A binder for this site on a putative redoxin from Actinomycetes has to meet two kinds of chemistry at once. Exposed aromatic and aliphatic side chains offer nonpolar surface, but they lie among acids and bases that are costly to bury without partners.

Target sequence: MDSTQTPTVTLITKPGCHLCTLARDVVVRVTGELGVGFEEQSLPDIADPDPMWWEQIPVTLIDGETHDYWRVSERRLRSELSQRMGTARSA

Starting nanobody: QVQLVESGGGLVQSGDSLRLSCTASGRTSSIGLMGWYRQAPGKRRELVADIMKGGRTDYADSVKGRFTISRDNTKDTVYLQMNSLKPEDTAVYYCNAFDSRYHTEYWGKGTQVTVSS

Predicted structure:
Amino acid sequence: MDSTQTPTVTLITKPGCHLCTLARDVVVRVTGELGVGFEEQSLPDIADPDPMWWEQIPVTLIDGETHDYWRVSERRLRSELSQRMGTARSA
Amino acid sequence: QVQLVESGGGLVQSGDSLRLSCTASGRTSSIGLMGWYRQAPGKRRELVADIMKGGRTDYADSVKGRFTISRDNTKDTVYLQMNSLKPEDTAVYYCNAFDSRYHTEYWGKGTQVTVSS
Repeated sequence: MDSTQTPTVTLITKPGCHLCTLARDVVVRVTGELGVGFEEQSLPDIADPDPMWWEQIPVTLIDGETHDYWRVSERRLRSELSQRMGTARSA
Repeated sequence: QVQLVESGGGLVQSGDSLRLSCTASGRTSSIGLMGWYRQAPGKRRELVADIMKGGRTDYADSVKGRFTISRDNTKDTVYLQMNSLKPEDTAVYYCNAFDSRYHTEYWGKGTQVTVSS
């Protein structure tokens, strides 16, 4: 049984969002390569969202904390996830 | 509703500098992100650098330390200072803008940058 926790990436999107498709491609690839959890949430369906998110879509969260918005850098996302996986392993 | 006009491309030698500009016109008040992409023959268009209205920047690894993006929000203009140019920087450079209110991307027509060895 592996007790190592892995982070979860959440992508906040909305219907008809062109940048969301670009961000999703990056997030899906990186999370798939690292074996990290991925989920997508539609902003209109979120109760009491951060009011800034309405103009920041797509928003990338790692374990509920904002990592990036509008764009997501593969390099920065991979680096942050790898660091969190290393930190969780050490703890 | 937004037009992007690039300028500043050209032919230079390896090691030279160039500065690209891109001015947005039209309904620009909700343009939250502007940047530069490039496409070399036979390659996919790739992000070079972008900058948010609030000033946060991001760069491709291949240009980090050599290129600097900046933005003048009063003129709706973004600049790309390209130093220490290499032949592999040869590409058409496209201005890109994202309108956060309408969630719409706009693209310029592109400007050629050619770096000879």

All structures and effects on binding described here came from computation rather than experiment. Numbering runs sequentially along each chain, not by an antibody scheme, and every substitution was made in the nanobody.

The first design combined aspartate 50 to glutamate, arginine 56 to histidine and glutamate 105 to isoleucine. Both acids had formed salt bridges with the target's Arg71, the glutamate also touching Leu19, while the arginine had paired with target Asp68. The result was a predicted loss of affinity, with no reliable pose. Disturbing three ion pairs together may have been too much.

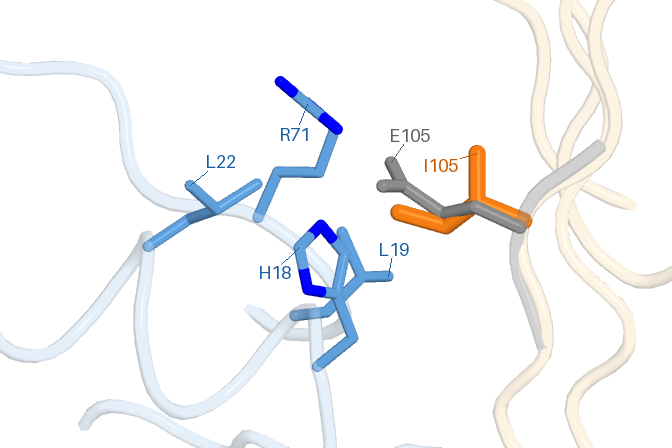
Glutamate 105 to isoleucine near target Leu19 and Arg71, with the old side chain gray, the new one orange and target residues blue. Throughout, dashed lines are the polar contacts of just the one model drawn; only those that persist from model to model count as bonds in the text.

Aspartate 58 to proline replaced a CDR2 residue that only grazed target Ser73, Arg75 and Arg76. This was expected to reduce affinity. No dependable pose emerged; proline may have strained the local backbone.

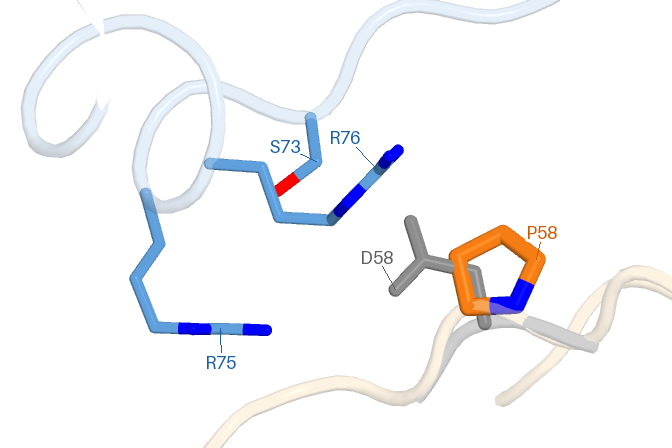
Aspartate 58 to proline, overlaid on the earlier pose, near target Ser73, Arg75 and Arg76.

Methionine 52 to arginine changed a CDR2 side chain resting on target Trp70. A predicted gain made this the running best. The arginine kept that packing and added a salt bridge to Asp68 and a hydrogen bond to the Tyr69 backbone, so its long stem and charged tip probably both served. Elsewhere, binder Arg101 paired with target Glu55.

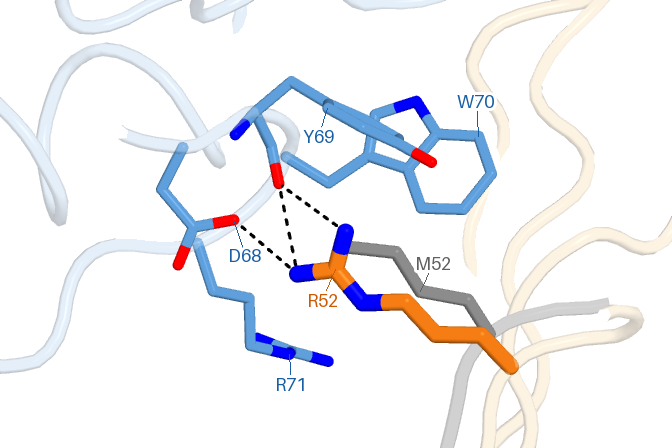
Methionine 52 to arginine beside target Asp68, Tyr69 and Trp70.

Glycine 32 to arginine, leucine 33 to tyrosine and aspartate 58 to serine came together. On the target, the glycine had brushed Trp70, the leucine had covered Trp70 and Arg71, and the aspartate had by then paired with Arg76. The predicted loss was large, and the complex could not be placed reliably. Crowding in CDR1 was one possible cause.

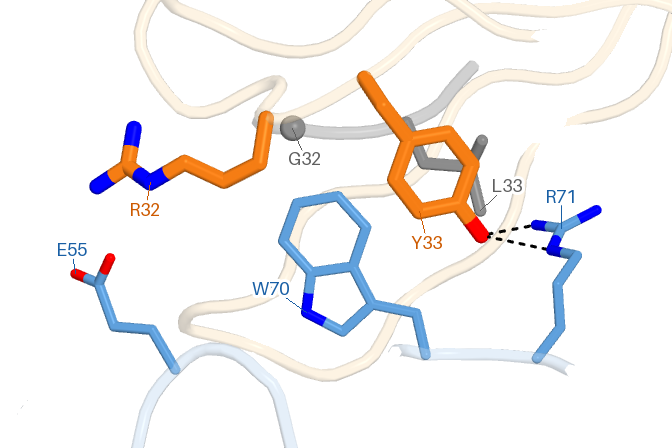
Leucine 33 to tyrosine and glycine 32 to arginine near target Trp70 and Arg71.

Another design joined glycine 32 to alanine, at the edge of target Trp70, with arginine 52 to serine and arginine 56 to tryptophan, both at partners of target Asp68. It was expected to reduce affinity sharply and gave no trustworthy pose. Removing both positive charges from that acid was a plausible reason.

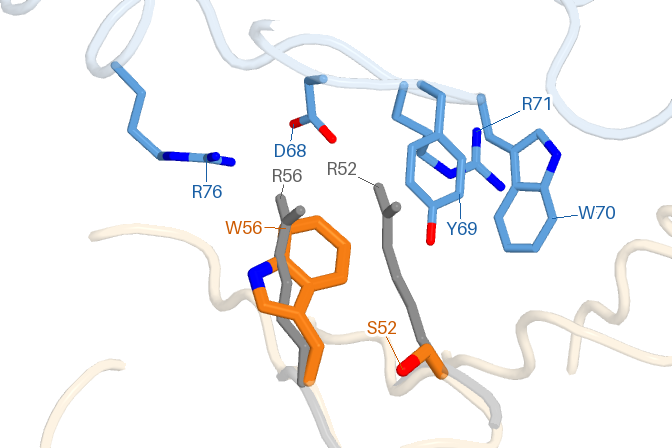
Arginine 52 to serine and arginine 56 to tryptophan, overlaid on the earlier pose, near target Asp68 and Trp70.

Arginine 52 to tyrosine, alone, altered the residue contacting target Asp68, Tyr69 and Trp70. A large predicted loss followed, without a credible pose. Tyrosine cannot form the salt bridge, and since uncharged methionine had been tolerated, the rigid ring may also have fitted poorly.

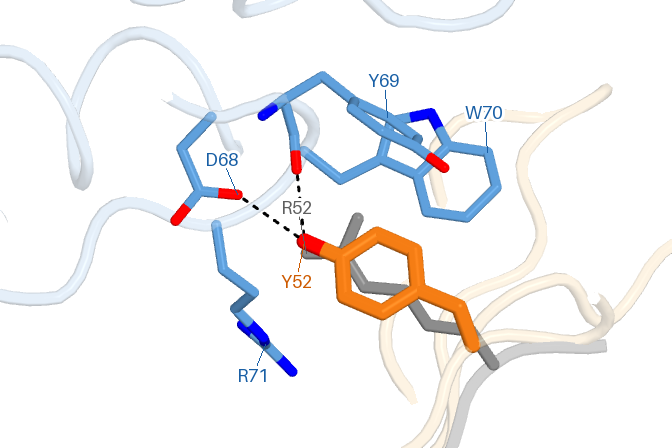
Arginine 52 to tyrosine near target Asp68, Tyr69 and Trp70.

In CDR3, asparagine 96 to phenylalanine accompanied arginine 101 to lysine and tyrosine 102 to isoleucine. The asparagine had hydrogen-bonded to target Arg71, the arginine had paired with Glu55, and the tyrosine had no lasting contact. The set was expected to enhance affinity and became the running best. Phenylalanine lay against Leu19 and Arg71, lysine kept the salt bridge, and isoleucine stayed clear. Binder Glu105 traded Arg71 for target His18 and the Leu19 backbone. Extra nonpolar burial may have helped, though no substitution was isolated.

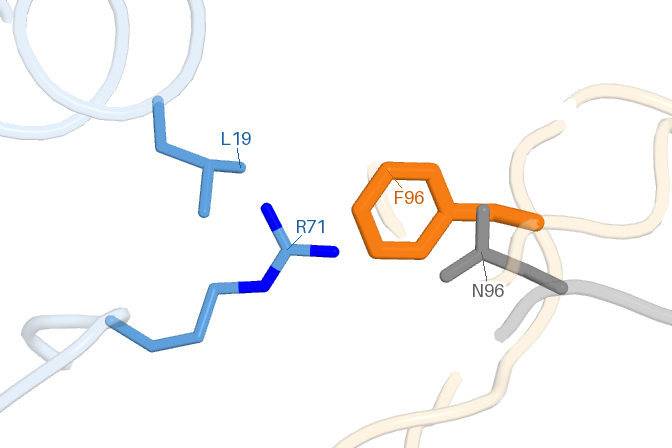
Asparagine 96 to phenylalanine beside target Leu19 and Arg71.

Arginine 56 to phenylalanine replaced a residue that paired with target Asp68 but sat near the like charge of Arg76. The predicted loss was large. The ring rested on Arg76, and binder Arg52 added contacts with target Tyr69, yet the salt bridge apparently mattered more than relief from repulsion.

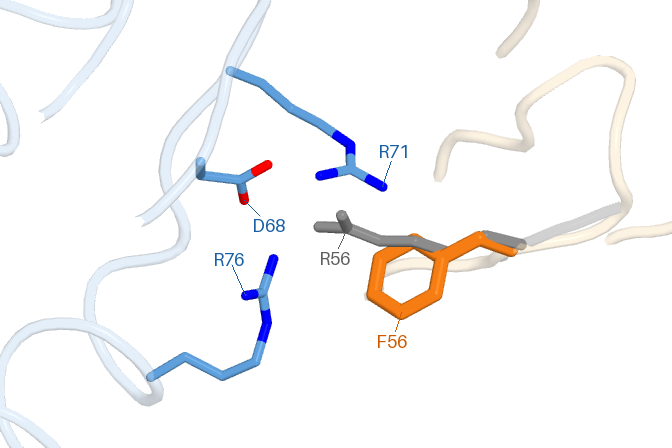
Arginine 56 to phenylalanine near target Asp68 and Arg76.

Phenylalanine 98 to valine, serine 100 to arginine and histidine 103 to lysine were tried jointly. On the target, the phenylalanine had touched Leu19 and Trp70, the serine Trp70, and the histidine Lys14, Cys17 and Ile57. This design was expected to reduce affinity. The pose shifted: arginine paired with Glu55 and lysine made backbone hydrogen bonds, but valine missed Trp70 and binder Asp50 lost target Arg71. The new contacts seemingly did not repay those central ones.

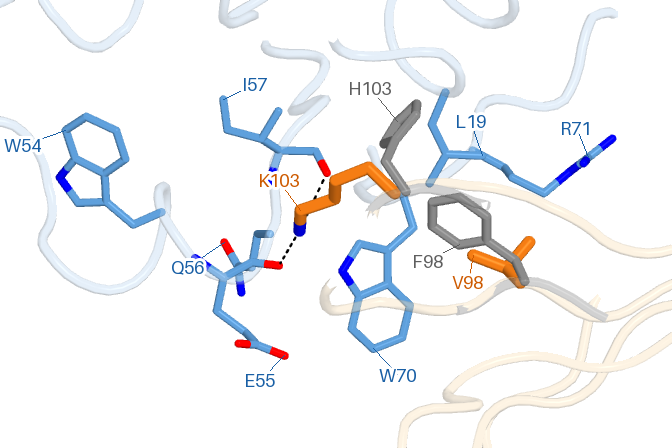
Histidine 103 to lysine and phenylalanine 98 to valine, with the old binder overlaid on the new pose, near target Leu19, Ile57 and Trp70.

Serine 100 to proline changed a CDR3 residue lying on target Trp70. It brought a predicted gain and was carried forward. Proline held the same contact, although binder Glu105 lost its hydrogen bond to the target's Leu19 backbone. The ring may have stiffened the loop while offering the indole a nonpolar face.

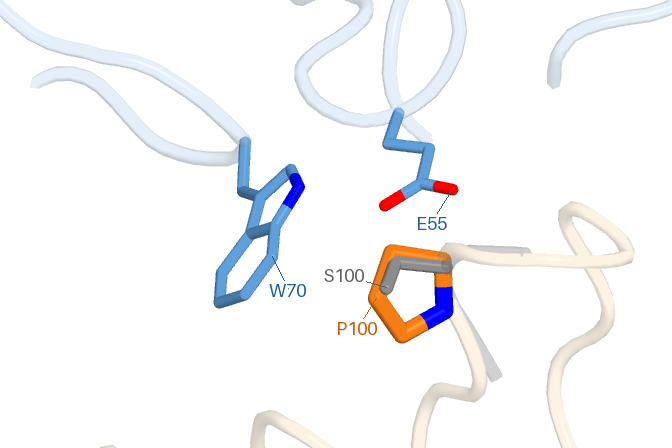
Serine 100 to proline near target Glu55 and Trp70.

Glycine 32 to tryptophan, phenylalanine 98 to isoleucine and lysine 101 to tyrosine followed. The old residues had, respectively, skimmed target Trp70, covered Leu19 and Trp70, and paired with Glu55. Affinity was expected to fall steeply. Tryptophan reached Trp70 and isoleucine kept both neighbors, but tyrosine found no stable partner. Binder Tyr37, Arg52 and Arg56 each lost a polar bond, suggesting that the new shapes had unsettled the wider interface.

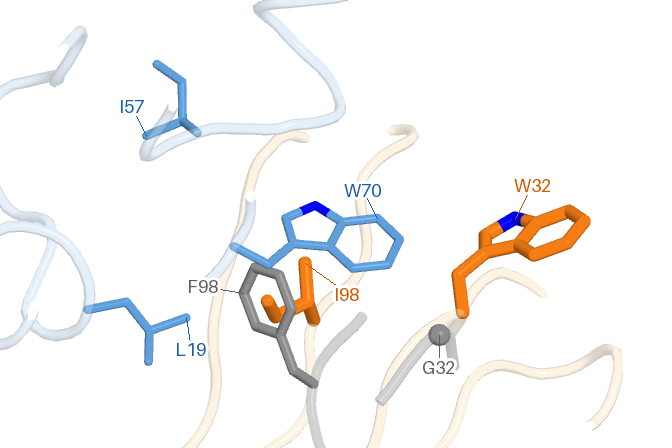
Phenylalanine 98 to isoleucine and glycine 32 to tryptophan near target Leu19 and Trp70.

Arginine 56 to methionine and lysine 101 to glycine, at the partners of target Asp68 and Glu55, were combined with phenylalanine 98 to glutamate, over Leu19 and Trp70. The outcome was a large predicted loss and no dependable pose. Removing two ion pairs while placing an acid on nonpolar surface probably contributed.

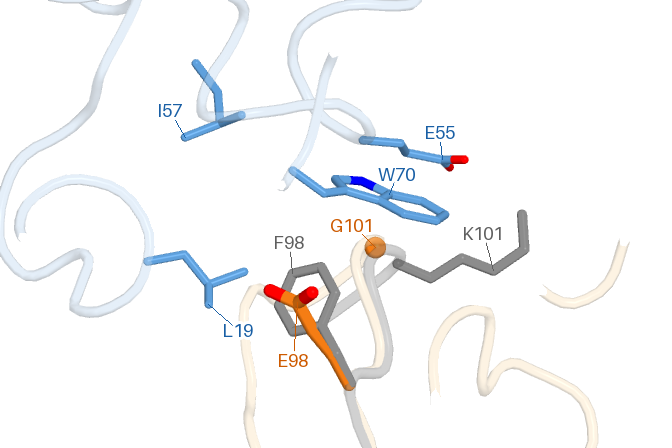
Phenylalanine 98 to glutamate and lysine 101 to glycine, overlaid on the earlier pose, near target Leu19, Glu55 and Trp70.

Leucine 33 to phenylalanine came with aspartate 58 to glutamine and the reversion of phenylalanine 96 to asparagine. The leucine had touched target Trp70 and Arg71, the aspartate had grazed Arg76, and the phenylalanine had leaned on Arg71. Together they were expected to enhance affinity, giving a new running best. Phe33 reached target Leu19 as well, Asn96 regained its hydrogen bond to Arg71, and Gln58 made only glancing contacts. One aromatic ring may have taken over from the other, freeing position 96 for polar bonding, but the credit could not be divided.

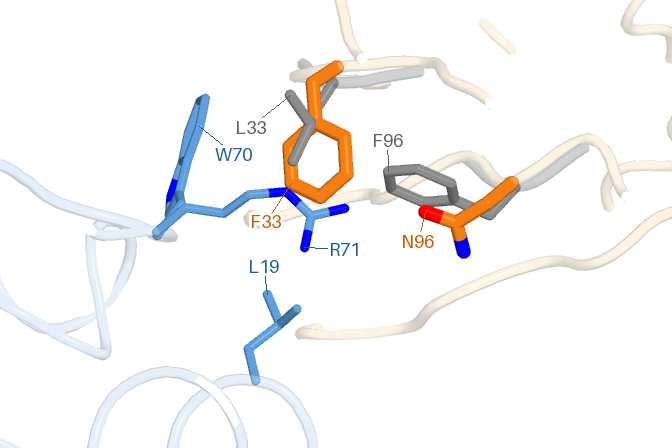
Leucine 33 to phenylalanine and phenylalanine 96 to asparagine beside target Leu19, Trp70 and Arg71.

Phenylalanine 98 to glycine stripped away the side chain spanning target Leu19 and Trp70. This was expected to reduce affinity greatly. Glycine scarcely reached Leu19, and although binder His103 gained backbone hydrogen bonds, they apparently could not replace the nonpolar packing.

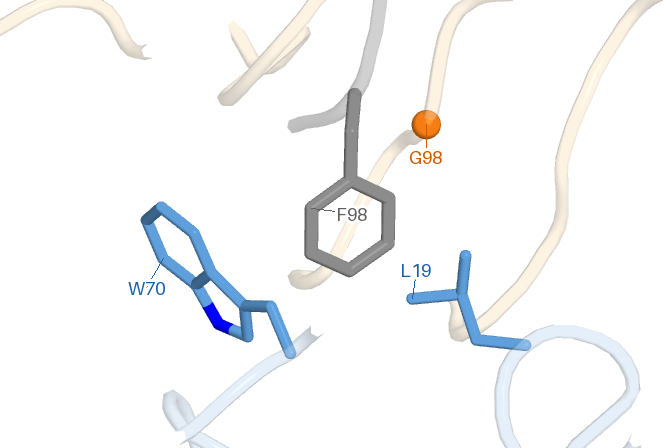
Phenylalanine 98 to glycine near target Leu19 and Trp70.

Glycine 32 to serine added a small side chain at the fringe of target Trp70. It produced a predicted loss. Serine packed against Trp70, so the contacts did not explain the result; CDR1 may depend on glycine's backbone freedom.

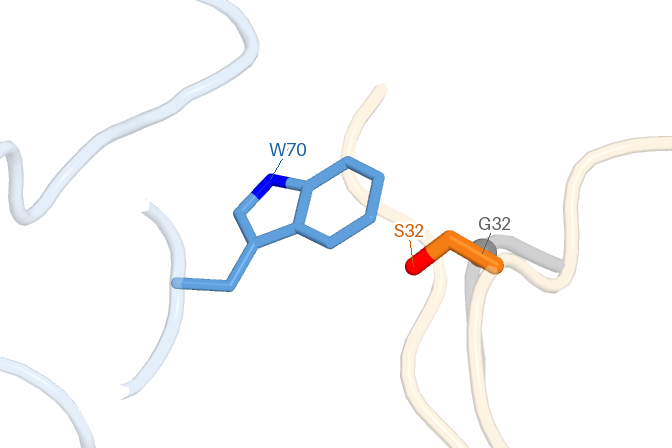
Glycine 32 to serine beside target Trp70.

Glutamine 58 to tyrosine enlarged a residue in faint contact with target Arg71 and Ser73. The substitution was expected to reduce affinity. The ring settled on Ser73 and binder Arg52 packed against target Tyr69, leaving no evident cause.

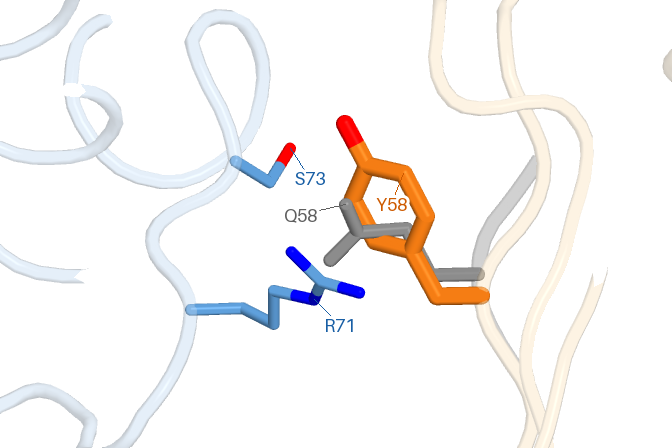
Glutamine 58 to tyrosine near target Arg71 and Ser73.

The best design overall carried Phe33, Arg52, Gln58, Pro100, Lys101 and Ile102. Its interface was modelled with confidence, and its predicted gain over the start was large.

Final nanobody: QVQLVESGGGLVQSGDSLRLSCTASGRTSSIGFMGWYRQAPGKRRELVADIRKGGRTQYADSVKGRFTISRDNTKDTVYLQMNSLKPEDTAVYYCNAFDPKIHTEYWGKGTQVTVSS

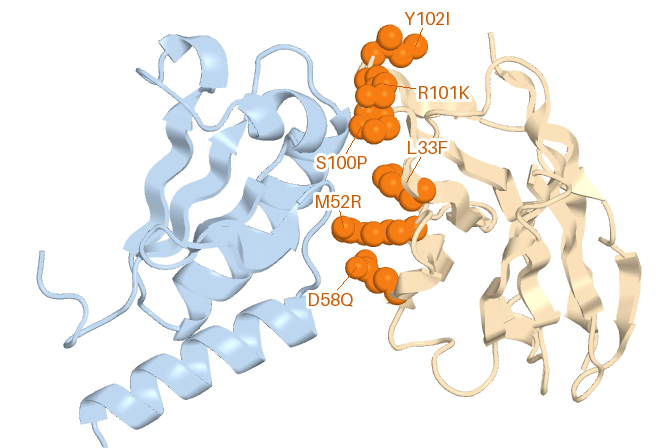
The final complex, target pale blue and binder pale orange, with side chains that differ from the start as orange spheres.

The predictions favored covering the target's Leu19 and Trp70 with aromatic rings at binder positions 33 and 98, with proline at 100 alongside. Target Asp68 was best met by arginines at both 52 and 56, each supported by single substitutions. Target Arg71 was held by binder Asp50, Tyr37 and Asn96, and target Glu55 by a basic residue at 101, though these were never tested singly. The predictions argued against aromatics in place of either arginine, removing the ring at 98, proline or tyrosine at 58, and adding a side chain at 32. Extra contacts did not reliably bring a predicted gain, especially when an existing salt bridge was given up.